Biochemist: The target is IacB protein, with this sequence: MHRVLFCIGINQNFMNATAEEGKQVWQAFSQMMQGIDELPGVTILGIMDDDRIMVGPSATAPWTAYIMADVPDYEAVVTACNFFRTIPVGDGTYKLWKYARVEARIGRELVVPE

The starting antibody Fv, numbered sequentially along each chain, is: VH: QVQLQQWGAGLLKPSETLSLTCAVYGGSLYSSLSSWIRQPPGKGLEWIGEIVGSRIHNYNPSLKSRVTISVDTSKNQFSLKLSSVTAADTAVYYCARLGLGPWDPDSSNWGQGTLVTVSS VL: DVVMTQSPLSLPVTPGEPASISCRSSQSLGDEDDDNFVDWYLQKPGQSPQLLIYLASNRASGVPDRFSGSGSGTDFTLKISRVEAEDVGVYYCMQSVEVPDTFGQGTKVEIK

Co-folded model of the target and the binder:
């Protein structure tokens, strides 16, 4: 069992999307989230974005959304990321990864010693 | 390393169904993007379609009405069926694991190719 | 469909010299800060295609460092810093952002 942080960043194709295209991208994102939740042995611990405010050293980073999960193996991490390259947007002309990037930080539960 | 081996009938008559099978060794079909690509003799590459696991697929719109890509997870194999073939479907057909992307850069592998000839 | 246009289509080279192949897409595939889902393949004579470059600029495992890729948006380039005899074959770029995935026409590299 691995503690994983999926980091998701939007790109220029999403920033340039029309309102209708943006709705379709969110529908594809919802399908991706459902796909991750349905993977055997995966437990989603939390989902957040960072759109409210950044406190501390400000740097441009590609990441805007984060999914924390416990994941049983590396193959499940790869499968989750591959939903971005396969889940169709709208009528299926485009794939989700046209609009967003994903990477995974694979680790363990942090146990802070006393 | 992941290896792909493919097989199927190489000589067809018009109106028959092309049927090819690809076996994956050293990796799981569930975690890979399984694809079919063809190359007419002396010509470039044409993407036919892809499948992830057993459910999510995309087909080339030009072939969509005739193409089925399916998976047999118990055998770690995936297949291509192309119905109603004509001479225009004569090509070398490749199975491939295309573009697992940055998460597994060593995973792009192609089968050996199968020449399918549709007689006139 | 995204059209991938390669230039040149035929590239006679002398071993030891550099080579450069251009691929232009009919629409933007991302800016310089995005992942650009453009791959480069080499098909050696009588062989299946093999991956050289993924995401426009990353070398695949086992690919010599004389191969490099660059570009974003609509313009992508494959460079070979010093061509070797084993580098002959047909080079293809491919985009995987839009269905259908599409390949360039191919660039035949051969020793002159």
């Amino acid at each position: 069992m691995h503690r994983v942080l999926f980091c998701i960043g939007i790109n220029q194709n999403f920033m340039n999307a029309t309102a209708e295209e943006g709705k379709q991208v969110w529908q594809a994102f919802s399908q991706m989230m459902q796909g991750i939740d349905e993977l055997p042995g995966v437990t989603i611990l939390g989902i957040m974005d960072d759109d409210r405010i950044m406190v501390g050293p400000s740097a441009t980073a590609p990441w805007t959304a984060y999914i924390m999960a416990d994941v049983p193996d590396y193959e499940a991490v790869v499968t989750a990321c591959n939903f971005f390259r396969t889940i169709p947007v709208g009528d299926g002309t485009y794939k989700l990864w046209k609009y967003a990037r994903v990477e995974a930080r694979i680790g363990r539960e942090l146990v802070v010693p006393e | 390393q992941v290896q792909l081996q493919q097989w199927g009938a190489g000589l067809l008559k018009p109106s028959e169904t092309l049927s090819l099978t690809c076996a994956v060794y050293g990796g799981s079909l569930y975690s890979s993007l399984s694809s079919w690509i063809r190359q007419p003799p002396g010509k470039g590459l044409e993407w036919i379609g892809e499948i992830v696991g057993s459910r999510i697929h995309n087909y080339n719109p030009s072939l969509k009405s005739r193409v089925t890509i399916s998976v047999d997870t118990s055998k770690n194999q995936f297949s291509l069926k192309l119905s109603s073939v004509t001479a225009a479907d004569t090509a070398v057909y490749y199975c491939a694991r295309l573009g697992l992307g940055p998460w597994d850069p060593d995973s792009s592998n192609w089968g050996q190719g199968t020449l399918v000839t549709v007689s006139s | 469909d995204v059209v991938m246009t390669q230039s040149p289509l035929s590239l006679p080279v002398t071993p030891g010299e550099p080579a450069s192949i251009s691929c232009r897409s009919s629409q933007s595939l991302g800016d310089e800060d995005d992942d650009n889902f453009v791959d480069w393949y080499l098909q050696k004579p009588g062989q299946s295609p093999q991956l050289l470059i993924y995401l426009a600029s990353n070398r695949a495992s086992g690919v010599p460092d004389r191969f490099s890729g660059s570009g974003s948006g609509t313009d992508f380039t494959l460079k070979i810093s010093r061509v070797e005899a084993e580098d002959v074959g047909v080079y293809y770029c491919m985009q995987s952002v839009e269905v259908p995935d599409t390949f360039g026409q191919g660039t035949k590299v051969e020793i002159k």

Structural biologist: Every structure and binding effect here, however plausible, is computed rather than measured.

Biochemist: What happens with heavy N58D plus light D101G?

Structural biologist: This variant is predicted to bind worse than the starting design, which remains the parent. Heavy Asn58 in CDR-H2 lies near target Thr86, Pro88 and Lys95, while light Asp101 in CDR-L3 forms a salt bridge with Lys95. Glycine cannot keep that bridge, a plausible cost, but the variant has no reliable pose and neither replacement is tested alone.

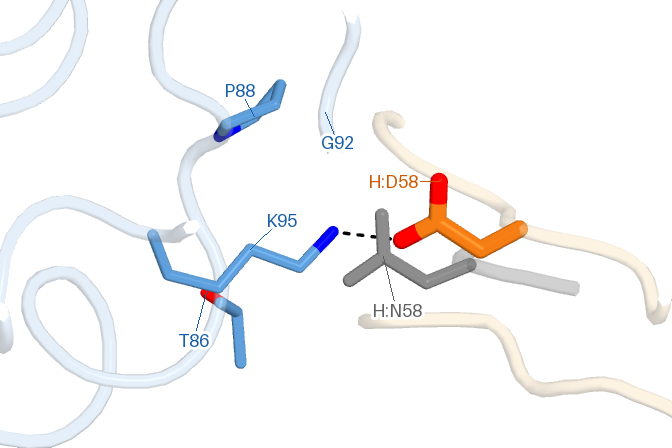
Heavy N58D, with the old side chain gray, the new one orange, and target Thr86, Pro88, Gly92 and Lys95 blue. Only one of the repeated predictions is pictured each time, with dashes for its possible hydrogen bonds; the text goes by what most predictions agree on, which may be fewer bonds.

Biochemist: How about heavy Y30R and L100F with light F37A?

Structural biologist: They rank about level with the parent and are not kept. In CDR-H1, heavy Arg30 trades tyrosine's contact with target Leu39 for salt bridges to Asp73 and Glu75. In CDR-H3, heavy Phe100 rests against target Cys81, Arg85 and Trp97, where leucine only grazes the surface. Light Ala37 in CDR-L1 still touches Trp97 without the ring. Gains and losses may cancel.

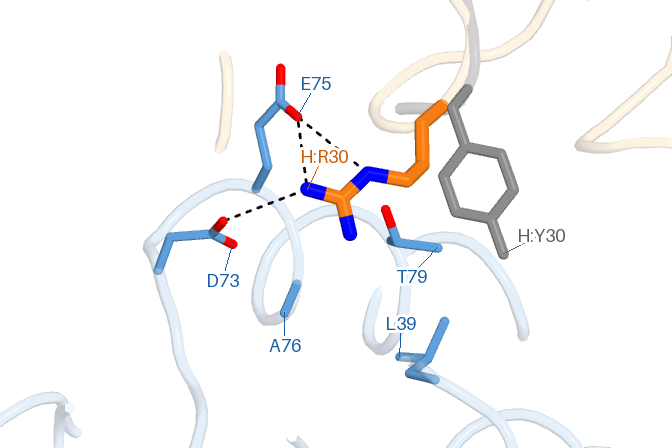
Heavy Y30R beside target Leu39, Asp73, Glu75 and Thr79.

Biochemist: And heavy W103G alone?

Structural biologist: Predicted binding is essentially unchanged, so the parent stays. This CDR-H3 tryptophan lies against target Cys81, Trp97 and Val102 and hydrogen-bonds to the Val102 backbone; glycine makes no lasting contact. New contacts elsewhere, including a backbone hydrogen bond from light Val97 to target Lys95, may compensate.

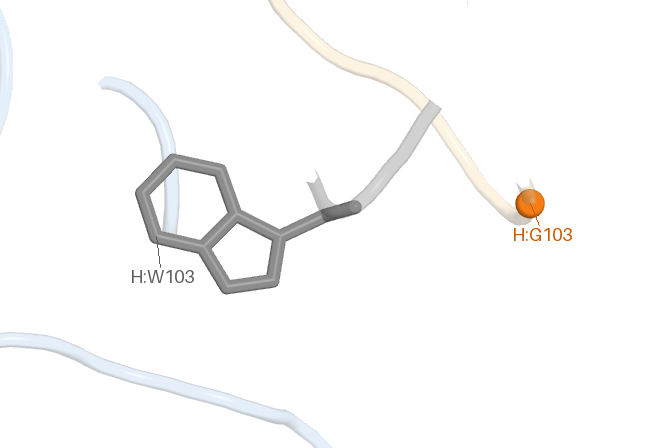
Heavy W103G, with the old binder laid onto the new pose and no target residue close enough to draw.

Biochemist: What does heavy E50F do?

Structural biologist: It performs like the parent in silico and is set aside. The CDR-H2 glutamate's salt bridge to target Lys95 gives way to ring contact with Thr86. The pose shifts: heavy Ser54 gains hydrogen bonds to target Glu38, while light Asp33 and Asp34 lose target Arg101. It looks like an even exchange.

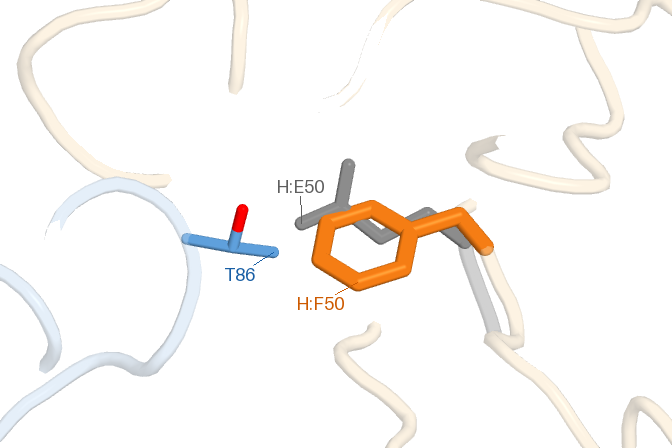
Heavy E50F by target Thr86, with the old binder laid onto the new pose.

Biochemist: What about light D33S with light E98Q?

Structural biologist: The pair is predicted to bind more tightly and becomes the parent. In CDR-L1, position 33 gives up its backbone hydrogen bond to target Arg101. In CDR-L3, Gln98 contacts target Thr93 as well as the Tyr94 that glutamate touches, and light Gln27 gains a hydrogen bond to Tyr94. A neutral amide may suit these uncharged residues better, but the serine could also contribute.

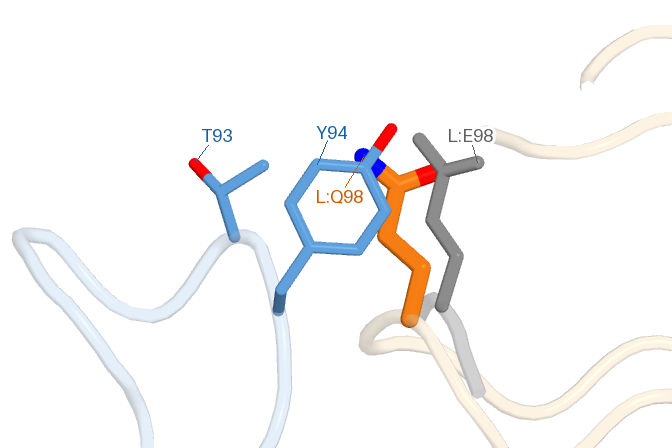
Light E98Q beside target Thr93 and Tyr94.

Biochemist: How do heavy S31R, heavy W103Y and light D101Y fare?

Structural biologist: They underperform in silico and are dropped. Heavy Arg31 adds salt bridges to target Asp73 and Glu75 but loses serine's backbone hydrogen bonds to Thr79 and Asn82. Heavy Tyr103 meets target Cys81, Asn82 and Val102, whereas this parent's tryptophan only brushes target Glu103. Light Tyr101 forfeits the Lys95 salt bridge, and the pose moves. Both variants lacking light Asp101 rank lower, suggesting that its charge matters, though neither isolates it.

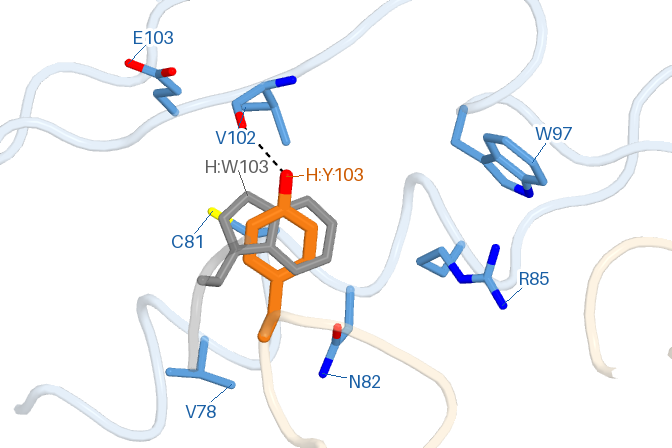
Heavy W103Y among target Cys81, Asn82, Val102 and Glu103.

Biochemist: And light F37Y?

Structural biologist: The ranking holds steady, and phenylalanine stays. It contacts target Trp97 and Lys98, while tyrosine keeps only Trp97. Nearby, light Asp35 gains a salt bridge to target Arg101, but the added hydroxyl brings no apparent net benefit.

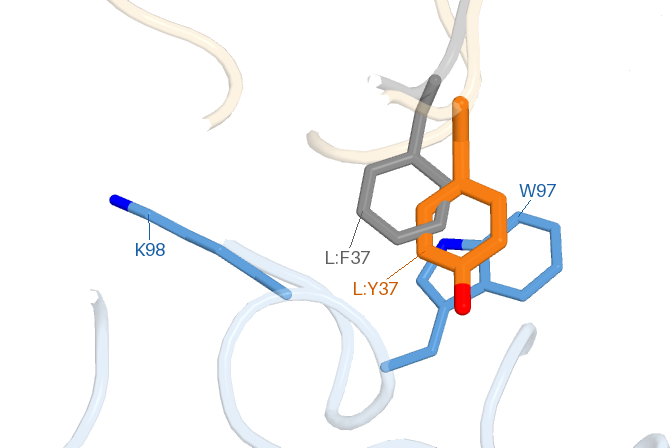
Light F37Y next to target Trp97 and Lys98.

Biochemist: What comes of heavy L98S?

Structural biologist: It is predicted to bind about equally well and is not adopted. In CDR-H3, serine hydrogen-bonds to target Arg85, which leucine scarcely reaches. However, heavy Gly99 loses its backbone bond to that arginine, so one bond may simply substitute for another.

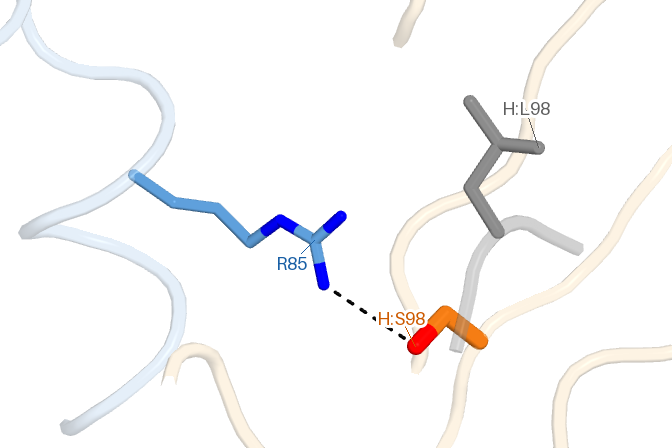
Heavy L98S near target Arg85.

Biochemist: And heavy L100G?

Structural biologist: This variant ranks higher and takes over as parent. Leucine only skims target Val78, Asn82 and Arg85, and glycine has no steady contact. The gains lie elsewhere: the heavy Leu98 backbone hydrogen-bonds to Arg85, and light Val97 meets target Tyr94. Glycine's flexibility may let CDR-H3 settle more favorably.

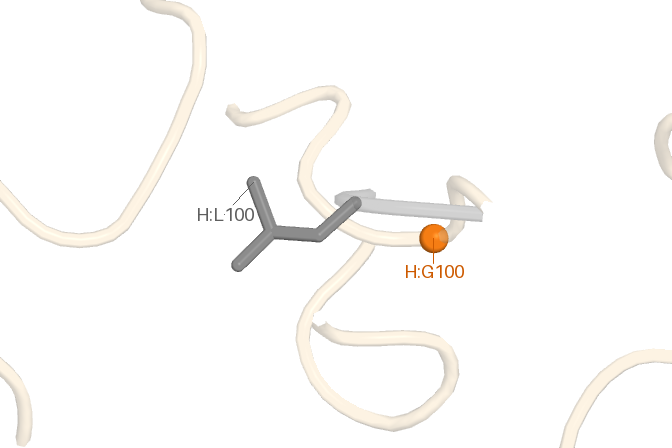
Heavy L100G, with the old binder laid onto the new pose and no target residue within drawing range.

Biochemist: What about heavy Y30N with light S33I?

Structural biologist: They rank alongside the parent, which stays. Heavy position 30 keeps its hydrogen bond to target Thr79, made through the backbone and so possible with either side chain. Light Ile33, like serine, hardly reaches target Arg101. Neither side chain seems to carry much of the interface.

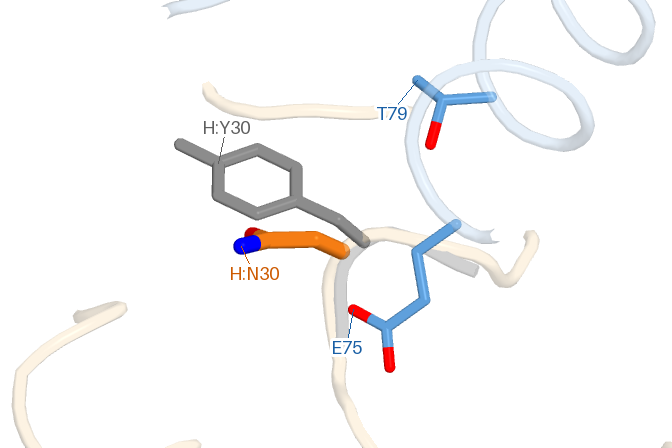
Heavy Y30N near target Glu75 and Thr79.

Biochemist: How does heavy I56Q do with light F37A?

Structural biologist: Predicted binding hardly moves, and neither is retained. In CDR-H2, glutamine keeps isoleucine's contact with target Phe83, reaches Ile87, and hydrogen-bonds to Gln31 and the Thr86 backbone. Light Ala37 holds target Trp97 but loses Lys98. The new bonds may only repay the cost of shedding water from a polar group.

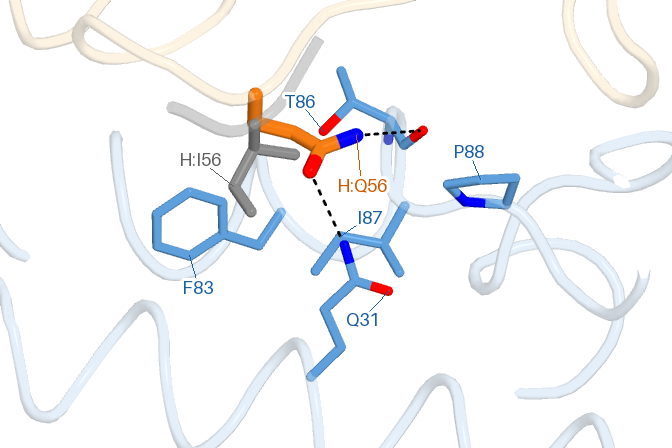
Heavy I56Q among target Gln31, Phe83, Thr86 and Ile87.

Biochemist: And heavy D104K with light F37D?

Structural biologist: That variant is predicted to bind far more weakly and is discarded. Heavy Lys104 in CDR-H3, like aspartate, only grazes the target around Val78. Light Asp37 exchanges contact with target Trp97 and Lys98 for a salt bridge to Arg85, which loses its contacts with heavy Leu33 and Leu98. Since alanine and tyrosine are tolerated at light 37, a charge there may be disruptive, though the charge reversal at heavy 104 could equally be responsible.

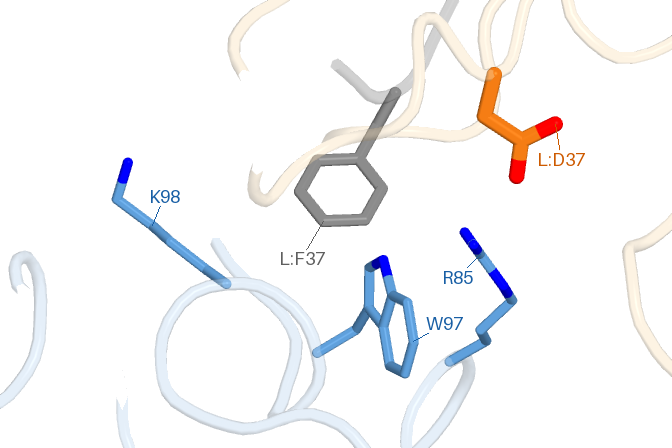
Light F37D with target Arg85, Trp97 and Lys98.

Biochemist: What of heavy R55N and D104E with light D34E?

Structural biologist: They match the parent in silico, and it stays. Heavy Asn55 in CDR-H2 loses arginine's salt bridge to target Glu38, while the longer heavy Glu104 rests on Val78. Light Glu34 preserves aspartate's contact with target Asn11 and salt bridge to Arg101, adding a hydrogen bond to the Gln12 backbone. The extra reach may offset the lost bridge.

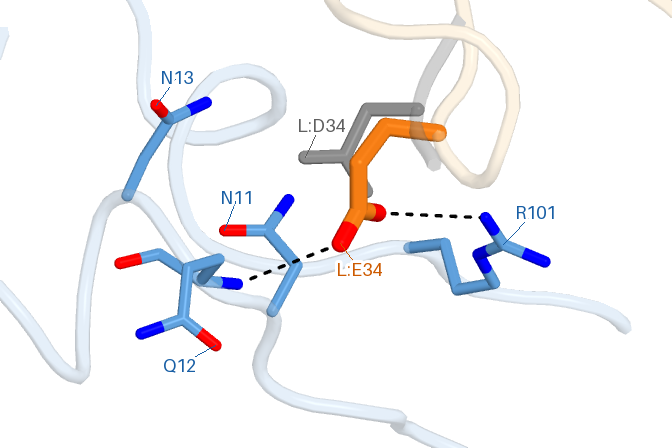
Light D34E beside target Asn11, Gln12 and Arg101.

Biochemist: And heavy S31M and L33P with light V99I?

Structural biologist: Together they are predicted to bind better and are carried forward. In CDR-H1, serine touches only target Glu75, whereas heavy Met31 spans Tyr74, Glu75 and Val78, with a backbone hydrogen bond to Asn82. Heavy Pro33 keeps leucine's contacts with target Arg85 and Thr86 and may stiffen the loop. In CDR-L3, light Ile99 retains valine's Lys95 contact and Thr93 backbone bond while reaching target Gly92. Broader nonpolar contact is a plausible reason, but no single replacement can be credited.

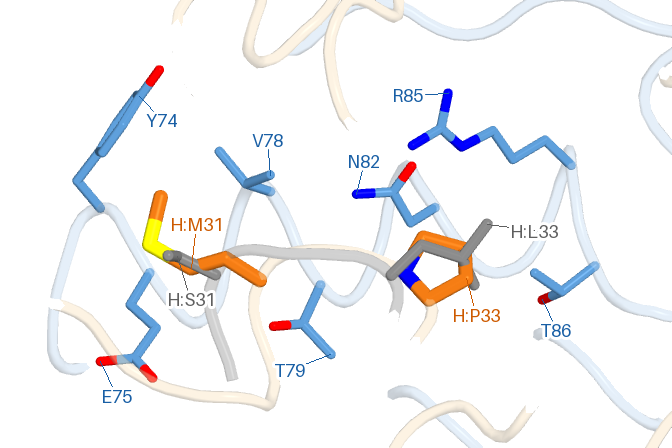
Heavy S31M and L33P against target Tyr74, Glu75, Val78, Asn82, Arg85 and Thr86.

Biochemist: Which design is best overall?

Structural biologist: That last variant, carrying heavy S31M, L33P and L100G and light D33S, E98Q and V99I. It ranks far higher than the start, with moderate confidence in its predicted interface. Its sequence is: VH: QVQLQQWGAGLLKPSETLSLTCAVYGGSLYMSPSSWIRQPPGKGLEWIGEIVGSRIHNYNPSLKSRVTISVDTSKNQFSLKLSSVTAADTAVYYCARLGGGPWDPDSSNWGQGTLVTVSS VL: DVVMTQSPLSLPVTPGEPASISCRSSQSLGDESDDNFVDWYLQKPGQSPQLLIYLASNRASGVPDRFSGSGSGTDFTLKISRVEAEDVGVYYCMQSVQIPDTFGQGTKVEIK

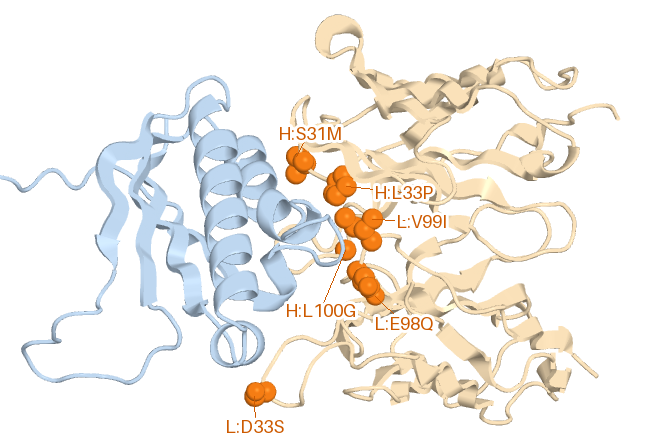
The whole final complex, with the target pale blue, the binder pale orange and side chains that differ from the start as orange spheres.

Biochemist: So what does this target want from a binder?

Structural biologist: The predictions favor largely nonpolar cover of the target surface from Tyr74 to Ile87, supplied by heavy Met31, Pro33, Val52 and Ile56, with flexible glycine at heavy 100. Heavy Trp103 makes broad contact, although it appears dispensable in the starting design. Along target Gly92 to Lys98, they favor backbone hydrogen bonds from CDR-L3, neutral glutamine at light 98, a branched nonpolar residue at light 99 and an uncharged one at light 37. Acidic side chains at light 101 and 34 pair with target Lys95 and Arg101.

They argue against removing light Asp101 or combining aspartate at light 37 with lysine at heavy 104, though that evidence comes from grouped replacements. Extra salt bridges or hydrogen bonds are no guarantee of tighter predicted binding, particularly when they displace existing contacts.